# Fitting an antibody to replication factor A protein 3

The surface this antibody covers is mostly a helical stretch near the target's C-terminus, where hydrophobic and basic side chains lie together, along with the chain's tail and a loop near the N-terminus. The target is replication factor A protein 3 from Lipomycetaceae, and the binder is an Fv, a pair of heavy-chain and light-chain variable domains.

Target sequence: MNADGICPRVNAQYLKPYTESVVRLIGRVTQVNGDTAILDAAGSVTVHSTRDLVFTEGQIFEITGRVNADLSVKALDGINHGSDGNMDNVNKMVELVQRHKAFYYNI

Starting Fv: VH: EVQLVESGGGVVQPGRSLRLSCAASGFNSDDYGMHWVRQAPGKGPEWVAVIIYLIGFKHSADSVKGRFTISRDNSFNTLYLQMNSLGPEDTAVYYCARENDPEDPYSPWLSFGFWGQGTLVTVSS VL: QSVLTQPPSVSGAPGQRVTISCTGSSSLNLALVYVHWYQQLPGRAPKLLIFDDNKRPSGVPDRFSGSKSGTSASLAITGLQTEDEAYYYCQSFDNSLTALVFGGGTKVTVL

Computed backbone of the complex, before any changes:
Amino acid sequence: MNADGICPRVNAQYLKPYTESVVRLIGRVTQVNGDTAILDAAGSVTVHSTRDLVFTEGQIFEITGRVNADLSVKALDGINHGSDGNMDNVNKMVELVQRHKAFYYNI
Amino acid sequence: EVQLVESGGGVVQPGRSLRLSCAASGFNSDDYGMHWVRQAPGKGPEWVAVIIYLIGFKHSADSVKGRFTISRDNSFNTLYLQMNSLGPEDTAVYYCARENDPEDPYSPWLSFGFWGQGTLVTVSS
Amino acid sequence: QSVLTQPPSVSGAPGQRVTISCTGSSSLNLALVYVHWYQQLPGRAPKLLIFDDNKRPSGVPDRFSGSKSGTSASLAITGLQTEDEAYYYCQSFDNSLTALVFGGGTKVTVL
């Protein structure tokens, strides 16, 4: 059984409780502006890149990052999953993990 | 209309095995944590196990760990509880339960809004 | 025994108010978790009566209410009626057990 006890899985709906925490965010890049990007993850999330992380519009990224007070995310690491993916399924999985966080974050 | 129907209960001897089924209808069980809860005669309910199929999560109470396995087959909306090495302490009505829908985005799904009518398991010599 | 402790019984006359307490063991601080309440009529499955401390599902009369103060949770039944004679259980999540837990139950008797 796999528990997400290291980094909570979030999307735009679940960022607020995790300010100043490191989280795992999966979203599709909708806009790239220099060292920032907008990801769609059941809502828009502003992500600030590291020097080594290059965002590409249309691609699904998995971000490990710190949630800022303004609910933007500072990326610490990222994985590009390509353009082929179903964000509806990803967001449903986040919802299930968050709704059952007592089991996940206490194991 | 949400419906849960348990089956497979009966009288078995200690050390034997039994498999319970729960047929769900009116909702997609992939979208919820689905649970087994048992109630021994004259006692309060005891949570047994949860499956959250879509995220591949299973967890069970310490009292049944290693002996009971919650699962689903390839047909969706039917859950199982495989019960091995049964003892007298496992005598109970076994309920299938679905979590209540939460009213706020931060509320965990840890209450049971829907229950089947239960199936009785009696472990007796 | 039970992680959640309830009195074994309470009683009241029709029209009166009764309360049922639920307290956690030393490892379960109810101030930090939600508490839920169930009504169980004889021979029936439990029915969710109160969830998330104080919320009523559709169809539950407003004479049932839940509250929580400090580490103790309470179910109140006002305007007690004969059909309220049942067992009542509190339920929560125990982090130390990584498990959902129920109280041992309280029989409400209507005199």
């Amino acid at each position: 059984m796999n528990a997400d006890g290291i980094c909570p899985r979030v999307n735009a709906q679940y960022l607020k409780p995790y300010t100043e925490s490191v989280v795992r965010l999966i979203g599709r890049v909708t806009q790239v502006n220099g060292d920032t990007a907008i990801l769609d993850a059941a809502g828009s999330v502003t992500v600030h890149s590291t020097r080594d992380l290059v965002f590409t519009e249309g691609q699904i990224f998995e971000i490990t990052g710190r949630v800022n007070a303004d609910l933007s995310v500072k990326a610490l690491d990222g994985i590009n999953h390509g353009s082929d993916g179903n964000m509806d399924n990803v967001n449903k999985m986040v919802e299930l993990v968050q709704r059952h966080k007592a089991f996940y974050y206490n194991i | 209309e949400v419906q849960l129907v348990e089956s497979g209960g009966g009288v078995v001897q200690p050390g034997r095995s039994l498999r319970l089924s729960c047929a769900a209808s009116g909702f997609n069980s992939d979208d919820y944590g689905m649970h087994w809860v048992r109630q021994a005669p004259g006692k309060g309910p005891e949570w047994v196990a949860v499956i959250i199929y879509l995220i591949g999560f299973k967890h069970s109470a310490d009292s049944v760990k290693g002996r009971f396995t919650i699962s689903r087959d390839n047909s969706f909306n039917t859950l199982y509880l495989q019960m091995n090495s049964l003892g007298p302490e496992d005598t109970a009505v076994y309920y299938c339960a679905r979590e209540n829908d939460p009213e706020d985005p931060y509320s965990p799904w840890l209450s049971f809004g829907f229950w089947g009518q239960g199936t009785l398991v009696t472990v007796s010599s | 025994q039970s992680v959640l402790t309830q009195p074994p019984s309470v009683s009241g006359a029709p029209g009166q108010r009764v309360t049922i307490s639920c307290t956690g063991s030393s490892s379960l601080n109810l101030a930090l978790v939600y508490v839920h309440w169930y009504q169980q009529l004889p021979g029936r499955a439990p029915k969710l009566l109160i969830f998330d401390d104080n919320k009523r599902p559709s169809g539950v009369p407003d004479r049932f209410s839940g509250s929580k103060s400090g580490t103790s949770a309470s179910l109140a039944i006002t305007g007690l009626q004969t059909e309220d004679e049942a067992y009542y259980y509190c339920q929560s999540f125990d982090n130390s057990l990584t498990a959902l837990v129920f109280g041992g139950g309280t029989k409400v008797t209507v005199l």

All structures and binding effects here are computed predictions, not measurements. Residues are numbered sequentially along each chain, without an antibody numbering scheme. Each mutant is built from the baseline, the best design so far, and compared with it.

## 1. Heavy-chain Ile52His and light-chain Asn95Ser

Heavy-chain Ile52, in CDR-H2, rests against target Leu96 and His100, while light-chain Asn95, in CDR-L3, hydrogen-bonds to target Asn106. With histidine and serine in their places, the Fv is predicted to be a far weaker binder, and the baseline stays.

The mutant has no reliable pose. A polar ring may suit the leucine poorly, and serine may fall short of the hydrogen bond, but the effects cannot be separated.

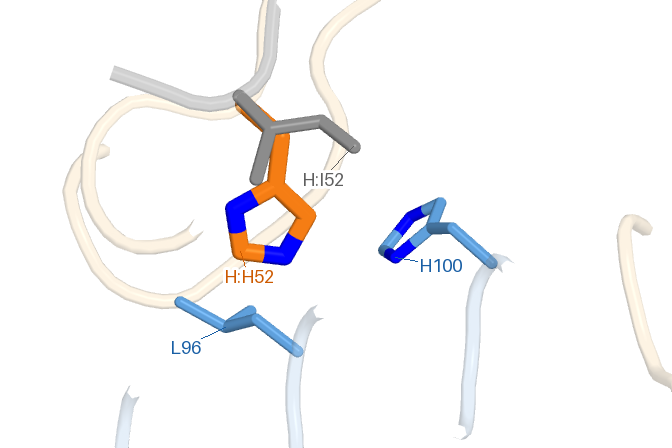
Heavy-chain Ile52His laid onto the baseline pose near target Leu96 and His100, with the old side chain gray, the new one orange and target residues blue. Dashes in these pictures mark polar contacts in a single prediction; a bond that most other predictions lack is treated as absent in the text.

## 2. Heavy-chain Ile52Leu

Leucine now replaces the same isoleucine beside target Leu96 and His100. Taken on its own, this substitution appears to disfavor predicted binding strongly, so it is dropped.

No dependable pose emerges. Leucine matches isoleucine in size and hydrophobicity but branches one carbon farther out, which suggests that shape matters here.

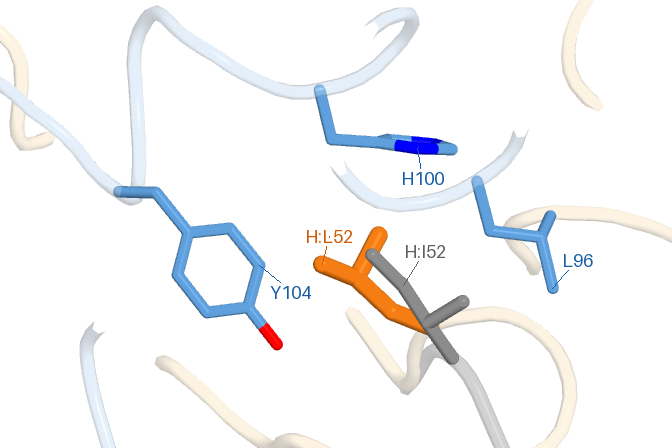
Heavy-chain Ile52Leu laid onto the baseline pose, with target Leu96, His100 and Tyr104.

## 3. Heavy-chain Ile52Val and light-chain Phe93Pro

Valine shortens heavy-chain Ile52, and proline replaces light-chain Phe93, a CDR-L3 residue lying against target Ala102 and Phe103. The predicted call is greatly reduced binding, and neither substitution is kept.

The Fv cannot be placed with confidence. Valine may leave a gap beside target Leu96, while proline removes an aromatic contact and constrains the backbone. Either could be responsible.

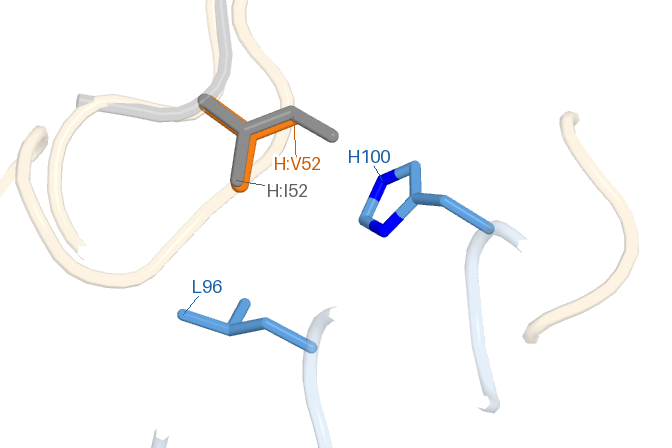
Heavy-chain Ile52Val laid onto the baseline pose, with target Leu96 and His100.

## 4. Heavy-chain Glu99Ile

Heavy-chain Glu99, in CDR-H3, leans on target His100 and hydrogen-bonds to it. With isoleucine engineered in, the target is expected to find the Fv a much looser partner. Glutamate stays.

The mutant's pose is uncertain. Isoleucine's side chain cannot hydrogen-bond, so the histidine probably loses a needed polar partner.

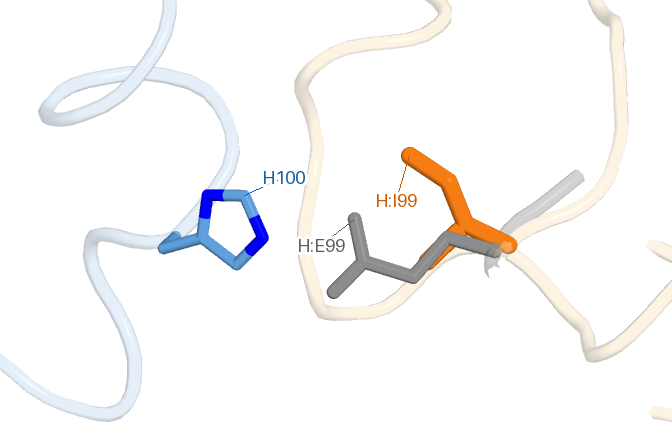
Heavy-chain Glu99Ile laid onto the baseline pose, with target His100.

## 5. Heavy-chain Phe57Arg

Heavy-chain Phe57, in CDR-H2, nestles against target Phe103, Tyr104 and Ile107. Arginine here sharply lowers predicted affinity and is rejected.

No trustworthy complex results. A flexible, charged side chain is probably a poor replacement for a flat ring in this hydrophobic cluster.

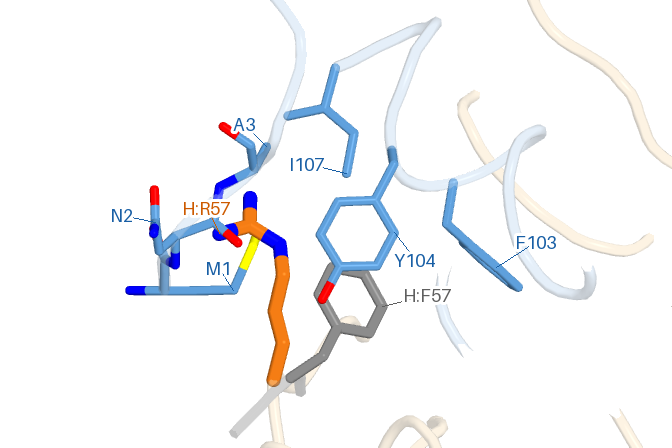
Heavy-chain Phe57Arg laid onto the baseline pose, with target residues including Phe103, Tyr104 and Ile107.

## 6. Heavy-chain Tyr32Ile

Heavy-chain Tyr32, in CDR-H1, only grazes target Leu96. The isoleucine mutant is predicted to be neither clearly stronger nor weaker, leaving the baseline unchanged.

Isoleucine makes no consistent target contact, and heavy-chain Ile55 loses its contact with target Val97. Both lost contacts appear to contribute little.

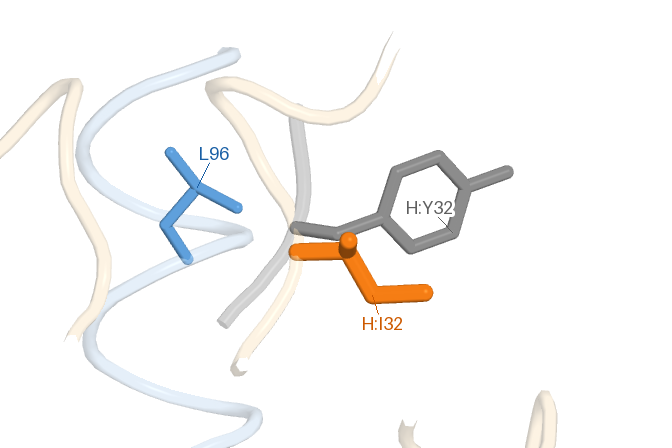
Heavy-chain Tyr32Ile, with target Leu96.

## 7. Heavy-chain Pro108Ile

Heavy-chain Pro108, in CDR-H3, makes only glancing contact with target Arg99. On its own, isoleucine appears to favor predicted binding, and this mutant becomes the baseline.

Heavy-chain Ile108 settles against target Lys101 and Ala102. It probably buries nonpolar surface that proline cannot reach, since even lysine offers a hydrocarbon stem beneath its charge. Freeing the backbone from proline's ring may also help.

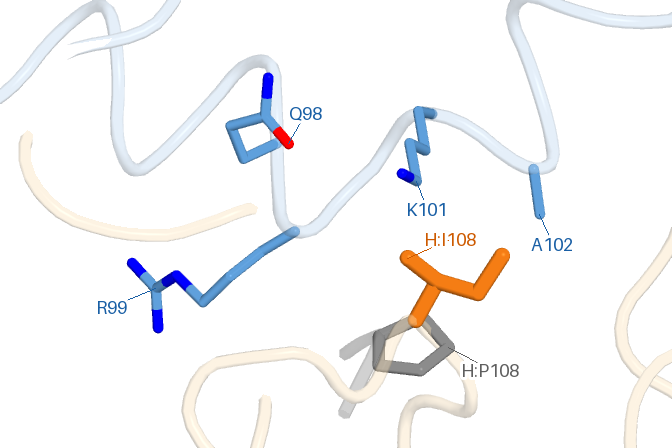
Heavy-chain Pro108Ile, with target Gln98, Arg99, Lys101 and Ala102.

## 8. Heavy-chain Leu110Val and light-chain Asn95Leu

In this baseline, heavy-chain Leu110 of CDR-H3 brushes target Arg99, His100 and Phe103, and light-chain Asn95 has a backbone hydrogen bond with target Asn106. For valine and leucine together, the predicted call is enhanced binding. Both enter the baseline.

Heavy-chain Val110 skims only target Arg99 and His100. Light-chain Leu95 retains the backbone bond and adds contact with target Ala102, as does heavy-chain Trp109. Better coverage of that alanine may explain the gain, though neither substitution can be credited alone.

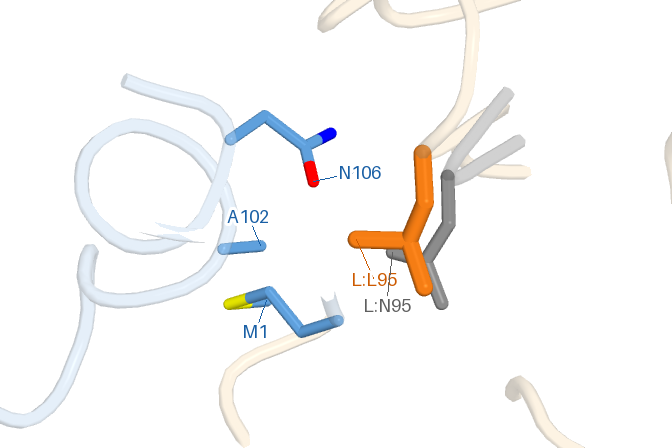
Light-chain Asn95Leu, with target Met1, Ala102 and Asn106.

## 9. Heavy-chain Phe57Tyr and Tyr106Asp

Heavy-chain Phe57 now contacts target Phe103 and Tyr104, while heavy-chain Tyr106, in CDR-H3, lies on target Tyr14 and Pro17. With tyrosine and aspartate introduced, the target is expected to find an essentially unchanged partner. The pair is not adopted.

Heavy-chain Tyr57 preserves the ring contacts and hydrogen-bonds to the backbone of target Phe103, whereas heavy-chain Asp106 has no lasting target contact. A gain may offset a loss, or both may be minor.

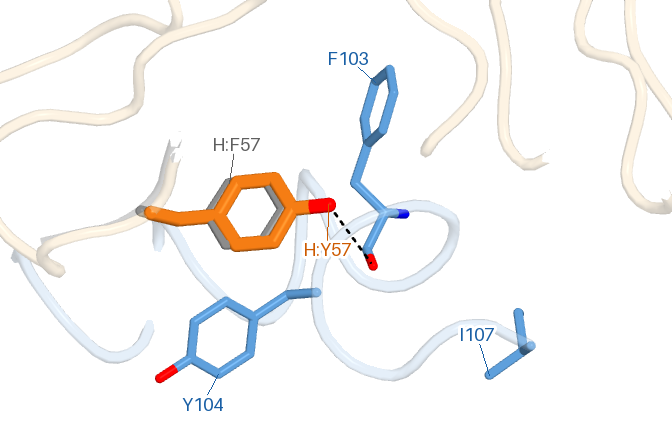
Heavy-chain Phe57Tyr, with target Phe103, Tyr104 and Ile107.

## 10. Heavy-chain Leu54Glu and light-chain Leu95Val

Heavy-chain Leu54, in CDR-H2, covers target Lys92, Met93 and Leu96. Light-chain Leu95 touches target Ala102 and has its backbone bond with Asn106. Changing them to glutamate and valine greatly lowers predicted affinity, so both leucines remain.

Heavy-chain Glu54 loses target Met93 and forms no salt bridge with Lys92. Light-chain Val95 gives up both interactions and just reaches target Ile107. Lost hydrophobic coverage at either site may outweigh a new backbone hydrogen bond between heavy-chain Pro105 and target Tyr14.

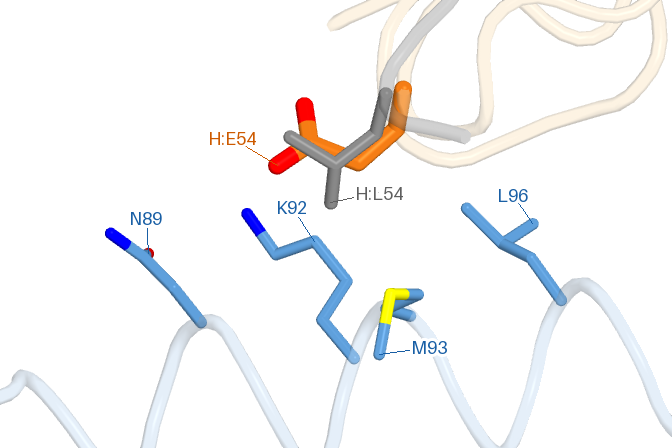
Heavy-chain Leu54Glu, with target Asn89, Lys92, Met93 and Leu96.

## 11. Heavy-chain Pro105Ile

Heavy-chain Pro105, in CDR-H3, lightly touches target Tyr14. The isoleucine mutant is modelled as a much weaker binder and is set aside.

Heavy-chain Ile105 makes a backbone hydrogen bond with target Arg99, and heavy-chain Trp109 reaches target Ile107, but heavy-chain Tyr106 leaves target Tyr14 and Pro17. Mutant 9 loses those tyrosine contacts without net cost, so the likelier explanation is that proline holds the wider loop in shape.

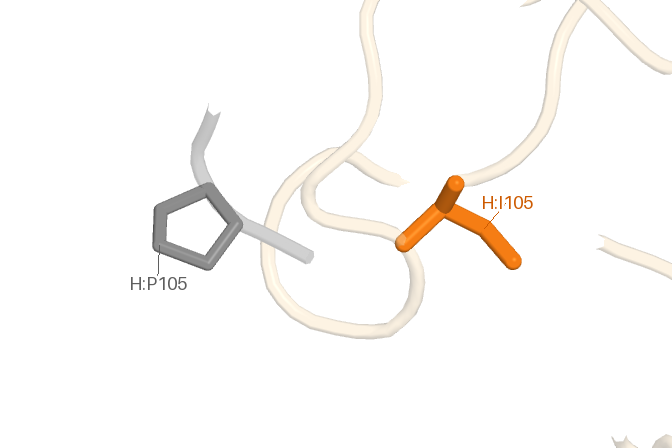
Heavy-chain Pro105Ile, with the baseline binder laid onto the mutant's pose and no target residue close enough to draw.

## 12. Heavy-chain Lys58Thr

Heavy-chain Lys58, in CDR-H2, has no persistent contact with the target. By itself, threonine appears neutral for predicted binding and is not carried forward.

It makes no regular contact either, which probably explains why removing the charge matters so little.

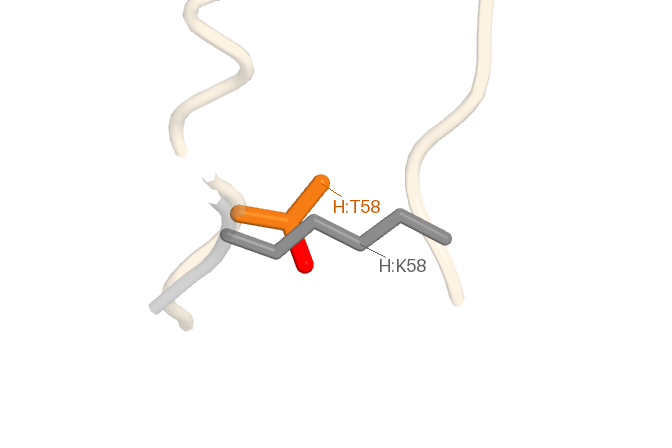
Heavy-chain Lys58Thr, with no target residue close enough to draw.

## 13. Light-chain Leu100Arg

Light-chain Leu100, in CDR-L3, presses against target Phe103. The predicted call for arginine is severely reduced binding, and the baseline stands.

The mutant lacks a credible pose. Arginine probably crowds the hydrophobic pocket around that phenylalanine and brings a charge that is costly to bury.

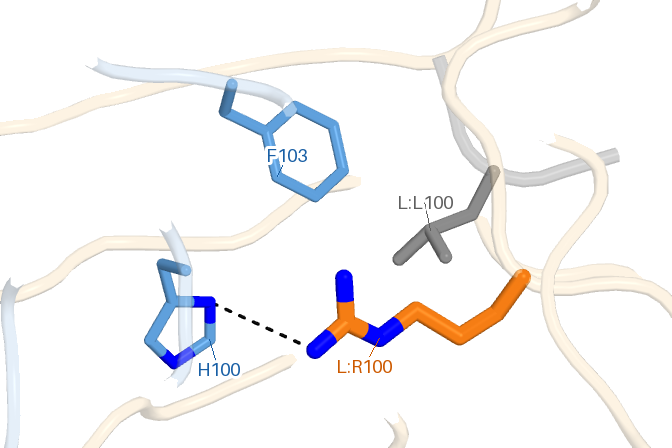
Light-chain Leu100Arg, with target His100 and Phe103.

## 14. Heavy-chain Pro102Gln

Heavy-chain Pro102, in CDR-H3, sits against target Arg99. With glutamine there, the target is expected to find a far looser partner, so proline is retained.

No well-defined pose is obtained. Proline may supply both a compact surface for the arginine and a backbone restraint that glutamine lacks.

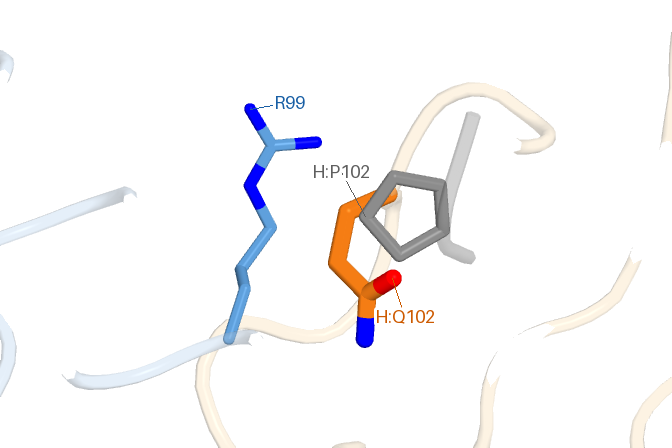
Heavy-chain Pro102Gln, with target Arg99.

## 15. Heavy-chain Tyr32Met and His59Val

Heavy-chain Tyr32 grazes target Leu96, and heavy-chain His59, in CDR-H2, contacts target Phe103. Methionine and valine together lower predicted affinity and are not kept.

Both new residues retain those contacts, but heavy-chain Tyr106 loses target Pro17, and light-chain Thr98 loses a hydrogen bond to target Asn106. The local contacts do not explain the decline, and neither substitution is isolated.

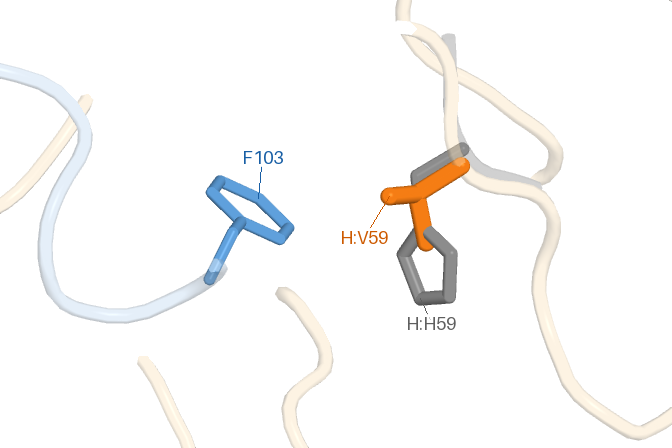
Heavy-chain His59Val, with target Phe103.

## The resulting design

The best design is mutant 8, carrying heavy-chain Pro108Ile and Leu110Val with light-chain Asn95Leu. It is predicted to bind far better than the starting Fv, although its modelled interface is only moderately confident.

Final Fv: VH: EVQLVESGGGVVQPGRSLRLSCAASGFNSDDYGMHWVRQAPGKGPEWVAVIIYLIGFKHSADSVKGRFTISRDNSFNTLYLQMNSLGPEDTAVYYCARENDPEDPYSIWVSFGFWGQGTLVTVSS VL: QSVLTQPPSVSGAPGQRVTISCTGSSSLNLALVYVHWYQQLPGRAPKLLIFDDNKRPSGVPDRFSGSKSGTSASLAITGLQTEDEAYYYCQSFDLSLTALVFGGGTKVTVL

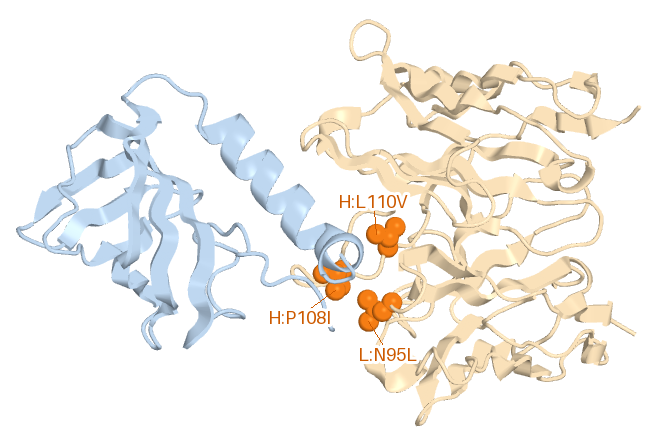
The whole final complex, with the target pale blue, the binder pale orange and side chains that differ from the start as orange spheres.

## What this target wants from a binder

The predictions favor an uncharged, largely hydrophobic pocket for target Phe103, formed by heavy-chain Trp47, Val50, Phe57 and His59 with light-chain Phe93, Thr98 and Leu100. An aromatic ring suits heavy-chain position 57. Around target Ala102, they favor added nonpolar coverage from heavy-chain Ile108 and Trp109 and light-chain Leu95, the last tested only alongside heavy-chain Val110.

Target Met93 and Leu96 are covered by aliphatic side chains, heavy-chain Ile52, Leu54 and Ile55, and shape appears critical at position 52. Among polar contacts, the predictions favor keeping heavy-chain Glu99 on target His100. The model also pairs heavy-chain Asp31 with target Lys92 and light-chain Thr98 with target Asn106, though neither binder residue is substituted here.

The predictions argue against arginine beside target Phe103, reshaping heavy-chain Ile52, and replacing heavy-chain Pro102 or Pro105. They favor judging each proline separately, since replacing heavy-chain Pro108 improves computed binding where a larger hydrophobic side chain can reach new target surface.